Mutational Analysis of a Nanobody Designed Against SPTBN5

The target is human spectrin beta chain, non-erythrocytic 5 (SPTBN5).

Target sequence: TPTMEGSLEFKQHLLPGGRQPSSSSWDSCRGNLQGSSLSLFLDERMAAEKVASIALLDLTGARCERLRGRHGRKHTFSLRLTSGAEILFAAPSEEQAESWWRALGSTAA

Starting nanobody, numbered sequentially rather than by an antibody scheme: EVQVVESGGGLVQPGGSLRLSCAASGFTFSNYDYAMGWYRQAPGNQHERVAIITSGGSTNYPDSVKGRFTISRDNAKNTGYLQMNSLKSEDTAVYYCATRVDYTFPGIWDYWGQGTQVTVSS

Predicted starting complex, target first:
């Protein structure tokens, strides 16, 4: 049973090593947090099948920060991985962004 | 060091076709699970996903290109492809390949190419 799941938008802000990507944009996914792992799927069918994730993020040592509407979206938070990669997420509502931030923050410790 | 390089862009008339290639180096596709994606960016716009192929081989496309674009890969050549058919002027953009190598998950997309220009014009 996942700790949390739901629709998110995401944007790769920094690559591993903290390098800037040549370009980046917001995209849609379904997130599934289970244990210390966050899985991202392109759509609900792929999430239900659980074999076709586009990313599986290990949250050990990651840092999660609530953002206040930066980067062109309202309900945002960031996830900085130990690799130096940073992904921005946007939730459909402030309540959902808070829930994700709390769940990710308690897992990343 | 892992690198990906796009090729195959160019000028084409509406209704035409192009095939883009994404050559990867610095790792061997057959030894690892990986995902590959194609994104595009027109001037003044954000990047838009146009195709994903997952490590399990499933594909996904946004409605704007579904039925016209096909992503594929050839593991023996460490190369992915985007076949673009029935091109429209709104497909004009720089197309970027992105890949995610291994399940050691440092980020969503580990490697991005420099882009190849596709221009669809009468």
């Amino acid at each position: 049973t996942p700790t949390m799941e739901g629709s998110l938008e995401f944007k790769q802000h920094l690559l591993p090593g903290g390098r800037q990507p040549s370009s980046s944009s917001w995209d849609s996914c379904r997130g599934n947090l289970q244990g210390s792992s966050l899985s991202l799927f392109l759509d609900e069918r792929m999430a239900a099948e659980k074999v076709a994730s586009i990313a599986l993020l290990d949250l050990t040592g990651a840092r999660c920060e609530r953002l206040r509407g930066r980067h062109g979206r309202k309900h945002t938070f960031s996830l900085r991985l130990t690799s130096g990669a940073e992904i921005l997420f946007a939730a459909p509502s402030e309540e959902q962004a808070e829930s994700w931030w709390r769940a990710l923050g308690s897992t990343a410790a | 060091e892992v690198q990906v390089v796009e090729s195959g862009g160019g000028l084409v008339q509406p209704g035409g076709s192009l095939r883009l290639s994404c050559a990867a180096s610095g790792f061997t596709f057959s030894n690892y699970d990986y995902a590959m994606g194609w994104y595009r960016q027109a001037p003044g716009n954000q990047h838009e996903r146009v195709a994903i192929i997952t490590s399990g081989g499933s594909t996904n496309y946004p409605d704007s290109v579904k039925g016209r674009f096909t992503i594929s890969r050839d593991n023996a050549k460490n190369t992915g492809y985007l076949q673009m058919n029935s091109l429209k002027s709104e497909d004009t953009a720089v197309y970027y390949c992105a890949t995610r190598v291994d399940y050691t998950f440092p980020g969503i997309w580990d490697y991005w190419g420099q882009g190849t220009q596709v221009t669809v014009s009468s």

All structures here are computed rather than measured, so every effect on binding is a prediction.

The first step makes R100S+P106S in the binder's CDR3. The starting design, which serves as the running best, cannot be placed reliably on the target, so neither old residue has assignable contacts. Benchmarked against it, the variant ranks equally poorly for predicted binding. It too lacks a credible binding mode and is set aside.

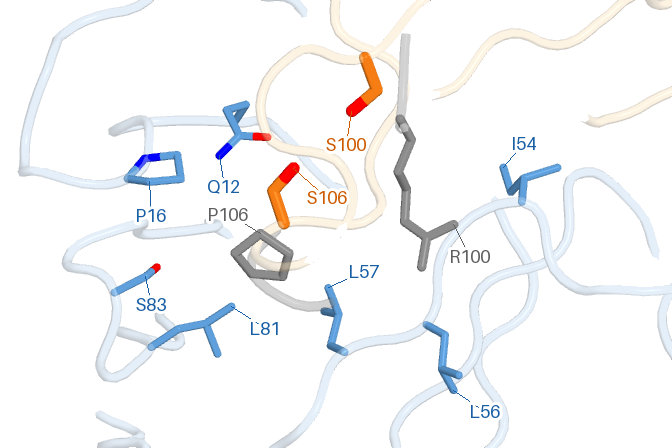
R100S+P106S near target Gln12, Pro16, Ile54 and Ser83, with old side chains gray, new ones orange and target residues blue. The close-ups each come from a single predicted structure, whose polar contacts are dashed; a bond that most other predictions lack is treated as absent in the text.

The next step makes N31T+P106S, in CDR1 and CDR3 of the same unplaced design. When the pair is introduced, predicted binding improves greatly, giving a new running best. A defined complex appears, with a backbone hydrogen bond between binder Ser106 and target Ser83, while binder Thr31 makes no lasting contact. Removing proline may free the loop to fit, but P106S did not suffice alongside R100S, and neither mutation is isolated.

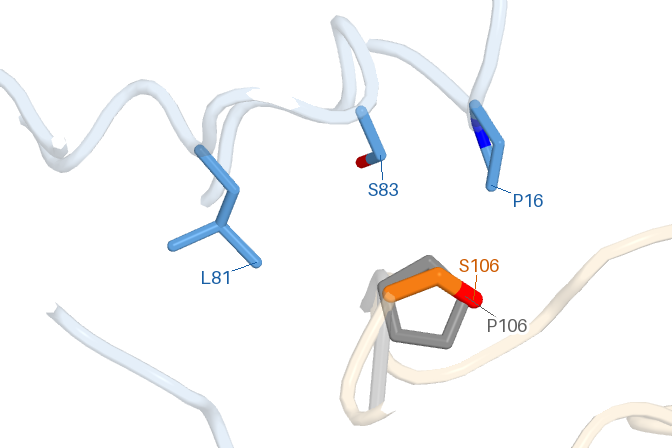
P106S beside target Pro16, Leu81 and Ser83.

T31N+T104V replaces two binder threonines, neither in sustained contact with the target. If it is engineered into this binder, the target is expected to find it a far looser partner. The defined binding mode disappears, and both threonines are retained. Direct contacts do not explain the loss.

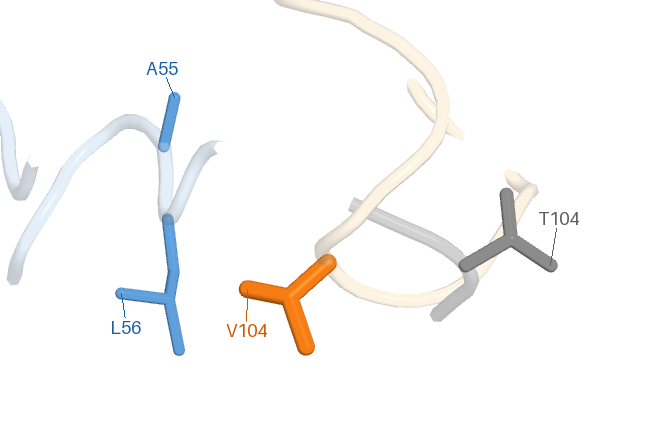
T104V near target Ala55 and Leu56, with the old binder laid onto the new pose.

G107A alters a CDR3 glycine that only grazes target Gln12, Ala55, Leu57, Leu81 and Ala85. Against the running best, the variant ranks higher for predicted binding and is carried forward. Binder Ala107 rests against target Pro16, binder Phe105 gains a main-chain hydrogen bond with target Asp58, and binder Ile108 meets target Ala55. The added methyl group plausibly fills a small, largely nonpolar space and steadies the loop.

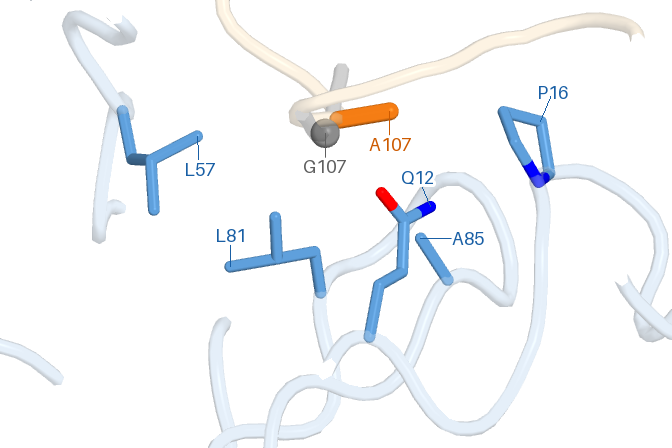
G107A among target Gln12, Pro16, Leu57, Leu81 and Ala85.

T31N+S106H+A107G changes the binder's noncontacting Thr31, its Ser106, bonded to target Ser83, and its Ala107, seated on target Pro16. When these enter the running best, predicted binding probably declines, and they are not kept. Binder His106 preserves the backbone bond and adds packing against target Ser83, but Gly107 makes only glancing contacts. The missing methyl group is a plausible, unisolated cause.

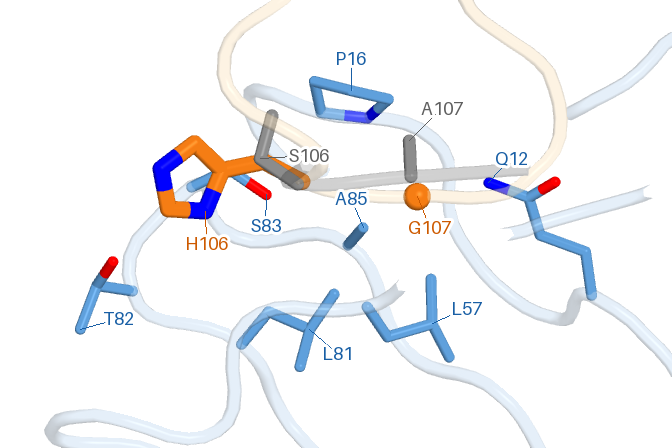
S106H+A107G near target Gln12, Pro16, Leu81 and Ser83.

Y32S+D33G removes an aromatic ring and a charge from CDR1, neither of which engages the target consistently. The target is predicted to find this binder an essentially unchanged partner, and the running best stands. The new residues also stay out of contact, suggesting that these side chains contribute little.

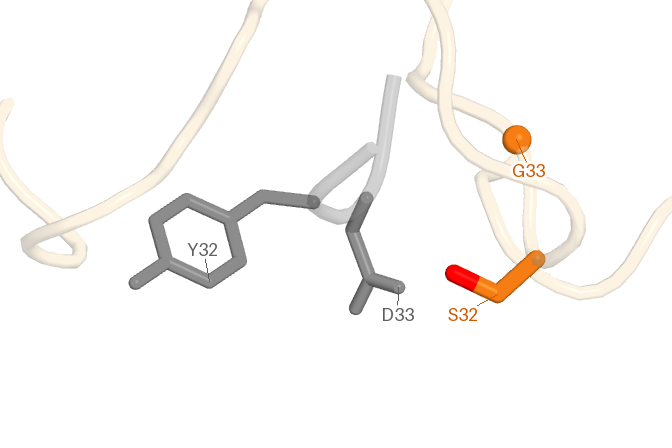
Y32S+D33G, with the old binder laid onto the new pose and no target residue close enough to draw.

I52F enlarges a CDR2 residue that lies against target Leu42 and Ile54. Benchmarked against the running best, the variant ranks far lower for predicted binding and is dropped. Phenylalanine keeps both neighbors and adds target Ser53. Elsewhere, binder His47 gains contacts with target Ser24 and Ser25, while binder Tyr111 and Trp112 lose their packing on target Arg19 and Ser22, respectively. The bulky ring may shift the whole nanobody out of its better fit.

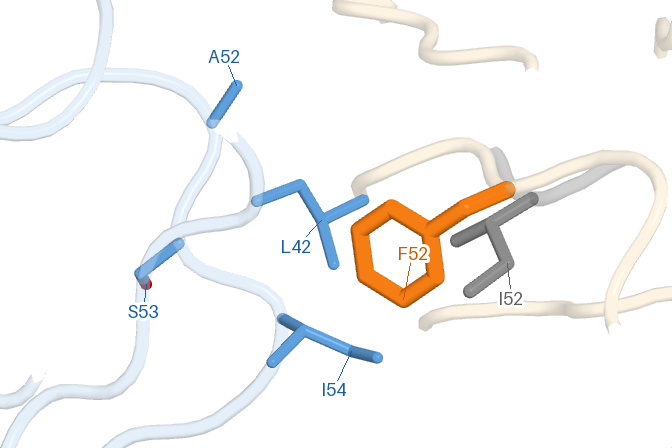
I52F beside target Leu42, Ala52, Ser53 and Ile54.

T31N+N60K+A107G alters the binder's noncontacting Thr31, its Ala107 on target Pro16, and its CDR2 Asn60, which touches target Leu42 and hydrogen-bonds to target Asp43. When these are introduced, modeled binding declines sharply, and none is kept. Binder Lys60 still touches target Leu42 but bonds to its backbone instead. The binder also loses hydrogen bonds to target Ser25 and Asp58 and packing on target Arg19. Both CDR2 and CDR3 may be disturbed, so the lysine cannot be blamed alone.

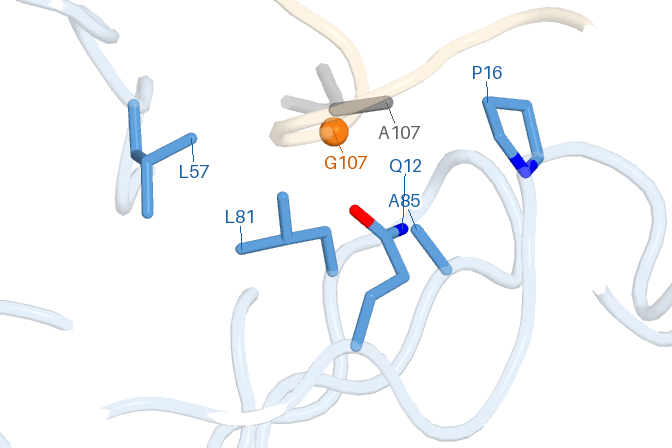
A107G among target Gln12, Pro16, Leu57, Leu81 and Ala85.

T31N+T99A+A107G replaces two binder threonines without stable target contacts, together with the alanine on target Pro16. With these engineered in, the target is expected to find the binder a much looser partner, so the running best remains. Binder Asn31 and Ala99 make no lasting contact, Gly107 merely brushes the surface, and the main-chain bond to target Asp58 is lost. Binder Thr99 may support the base of CDR3, although its effect is not separated.

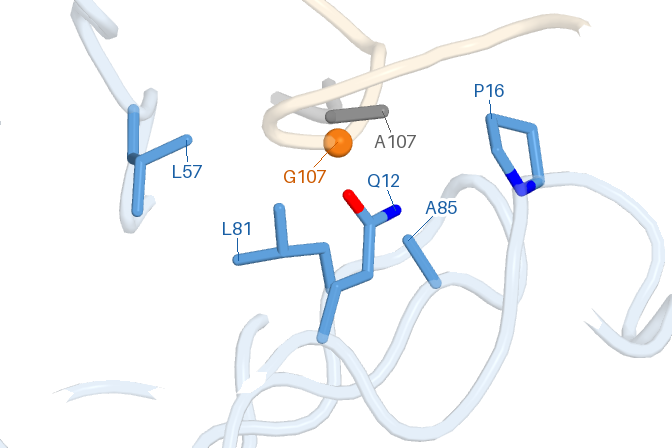
A107G with target Gln12, Pro16, Leu57, Leu81 and Ala85 around it.

S58Y+S106H changes a CDR2 serine that skims target Ala52 and the CDR3 serine bonded to target Ser83. The variant ranks slightly higher than the running best for predicted binding and replaces it. Binder Tyr58 packs against target Met46 and Ala52, and binder His106 adds packing to its bond with target Ser83. The rings probably bury more surface, a gain perhaps offset as binder Asn60 loses its bond to target Asp43 and binder Ile108 leaves target Ala55.

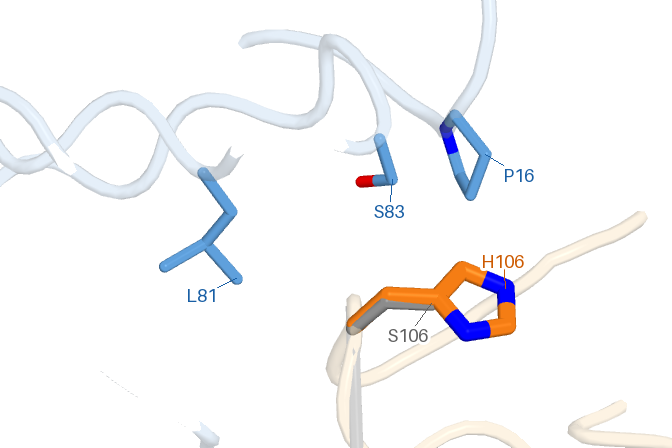
S106H beside target Pro16, Leu81 and Ser83.

V101G+F105Y changes the binder's noncontacting Val101 and its Phe105, which lies on target Leu56 and pairs its backbone with target Asp58. When the pair is introduced, predicted binding holds about steady, and it is not adopted. Binder Gly101 stays out of contact, while Tyr105 preserves both interactions and also leans on target Asp58. Either aromatic ring seems able to serve here.

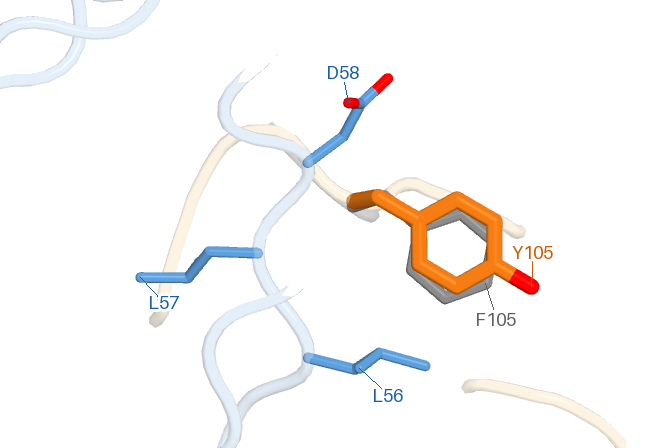
F105Y beside target Leu56, Leu57 and Asp58.

T31N+H106S+A107G replaces the binder's noncontacting Thr31, its His106 on target Ser83 and its Ala107 on target Pro16. The target is predicted to find this variant a looser partner, and it is discarded. Binder Ser106 keeps only the backbone bond, while packing on target Pro16 and the main-chain bond to target Asp58 disappear. This fits a benefit from alanine at binder position 107, though T31N again accompanies its removal.

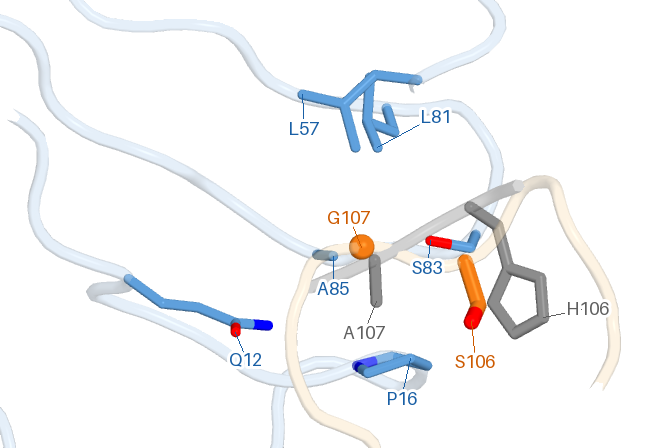
H106S+A107G near target Gln12, Pro16, Leu81 and Ser83.

A35G+T54V alters a CDR1 alanine with no regular target contact and a CDR2 threonine that just reaches target Ser53. Benchmarked against the running best, the variant ranks slightly higher for predicted binding, and both mutations are carried forward. Binder Val54 settles against target Ala52, binder Gly35 remains out of contact, and binder Ile108 gains packing on target Gln12 and Ala55. Trading a hydroxyl for a methyl group may suit the nonpolar target alanine, but the credit belongs to the pair.

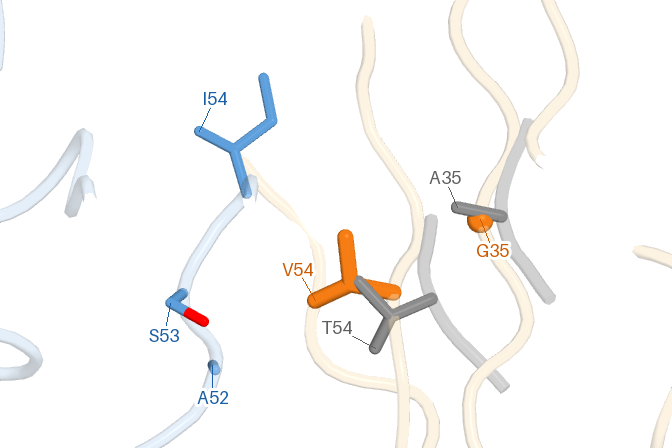
A35G+T54V with target Ala52, Ser53 and Ile54.

H106S removes a binder histidine that now touches target Pro16 as well as Ser83. When it is introduced into the running best, computed binding is about the same, and histidine stays. Serine gives up the packing but retains the backbone bond to target Ser83, suggesting that the ring is dispensable.

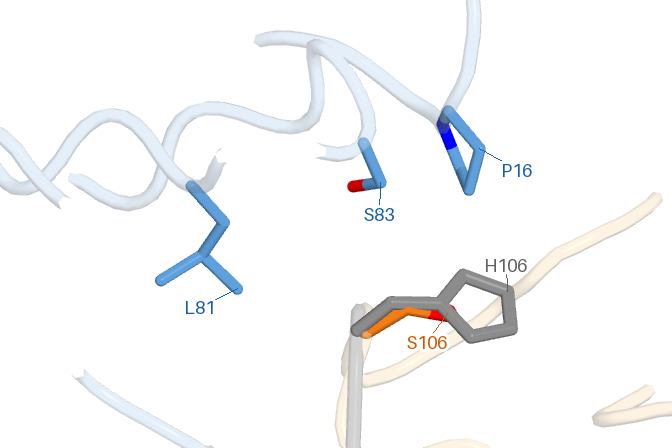
H106S beside target Pro16, Leu81 and Ser83.

F105Y+H106R changes binder Phe105, on target Leu56 and Asp58, and binder His106, on target Pro16 and Ser83. If the pair is engineered in, the target is expected to find a largely unchanged partner, so the running best stands. Binder Tyr105 also reaches target Leu57, and binder Arg106 still lies against target Pro16. Both backbone bonds persist, which may explain the tolerance.

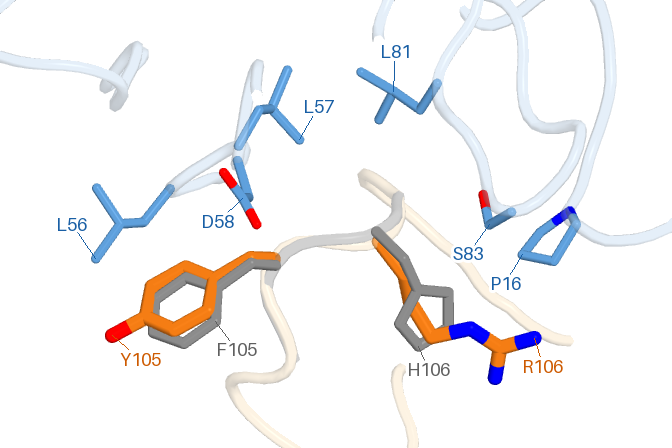
F105Y+H106R near target Pro16, Leu56, Leu57, Asp58 and Ser83.

G35S adds a small polar side chain at a binder position that does not engage the target. The variant ranks about equally with the running best for predicted binding and is not retained. Serine makes no persistent contact either, and although some contacts shift elsewhere, the position appears to accept either small residue.

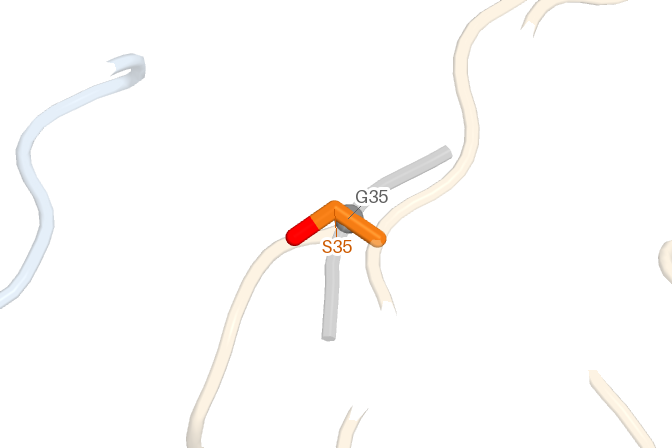
G35S, with no target residue close enough to draw.

G35S+F105Y alters the same noncontacting glycine and the binder phenylalanine on target Leu56 and Asp58. When both are introduced, predicted binding holds roughly steady, leaving the running best in place. Binder Thr104 and Tyr105 gain main-chain bonds with target Leu56, while packing contacts with target Met46, Ile54 and Ser83 are lost. These changes may cancel.

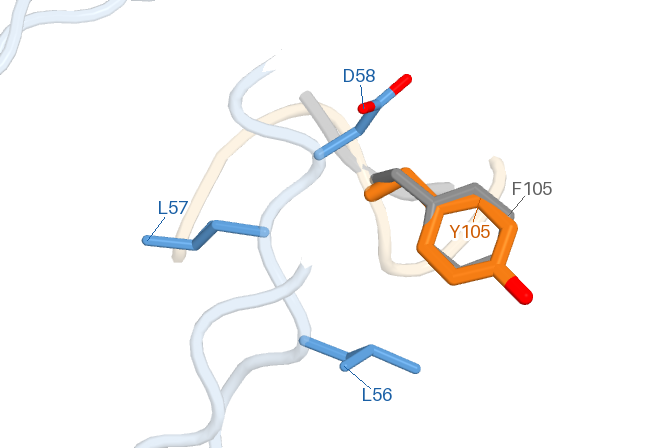
F105Y alongside target Leu56, Leu57 and Asp58.

A107N puts a larger, polar residue in place of the binder alanine on target Pro16. The target is predicted to find this an about equally tight partner, and alanine is kept. Asparagine touches its surroundings only lightly, and backbone bonds to target Asp58 and Ser83 are lost. Binder Arg100 may compensate by bonding to the backbone of target Ser53 and packing against target Ile54.

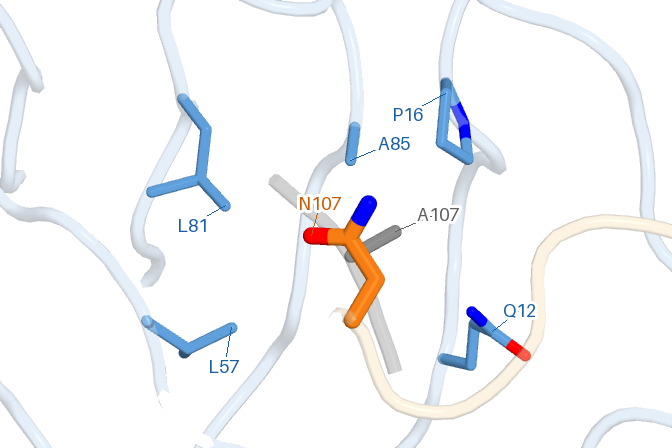
A107N among target Gln12, Pro16, Leu57, Leu81 and Ala85.

The best design overall carries N31T+A35G+T54V+S58Y+P106H+G107A. It ranks far above the start for predicted binding and has a confidently modeled interface.

Final sequence: EVQVVESGGGLVQPGGSLRLSCAASGFTFSTYDYGMGWYRQAPGNQHERVAIIVSGGYTNYPDSVKGRFTISRDNAKNTGYLQMNSLKSEDTAVYYCATRVDYTFHAIWDYWGQGTQVTVSS

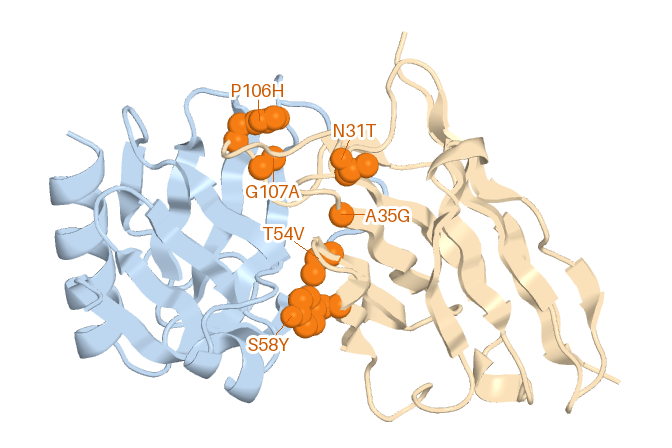
The whole final complex, with the target pale blue, the binder pale orange and side chains that differ from the start as orange spheres.

The predictions favor a binder whose CDR3 combines nonpolar packing with backbone hydrogen bonds. Binder position 105 suits phenylalanine or tyrosine against target Leu56 and Asp58, and position 106 accepts serine, histidine or arginine, each with a backbone bond to target Ser83. At binder position 107, beside target Pro16, alanine is favored over glycine, and asparagine is tolerated. In CDR2, the models lean slightly toward Val54 and Tyr58 on the target's Ala52 and Met46 patch, although each arrived with another mutation.

Much of the modeled interface rests on residues never varied alone. Binder Ile108 sits among target Phe10, Gln12, Ile54, Ala55 and Ile87, binder Arg100 and Trp109 engage target Ile54, and binder Asp110 and Tyr111 meet target Arg19. From the binder's framework, Trp112 covers target Leu15 and Pro21 through Ser23, His47 bonds to target Ser23 and Ser25, and Arg49 forms a salt bridge with target Asp27. The predictions favor keeping this arrangement and avoiding phenylalanine at binder position 52 and glycine at 107. They also counsel caution over proline at 106 and over T31N, N60K, T99A and T104V, whose effects were seen only in combination.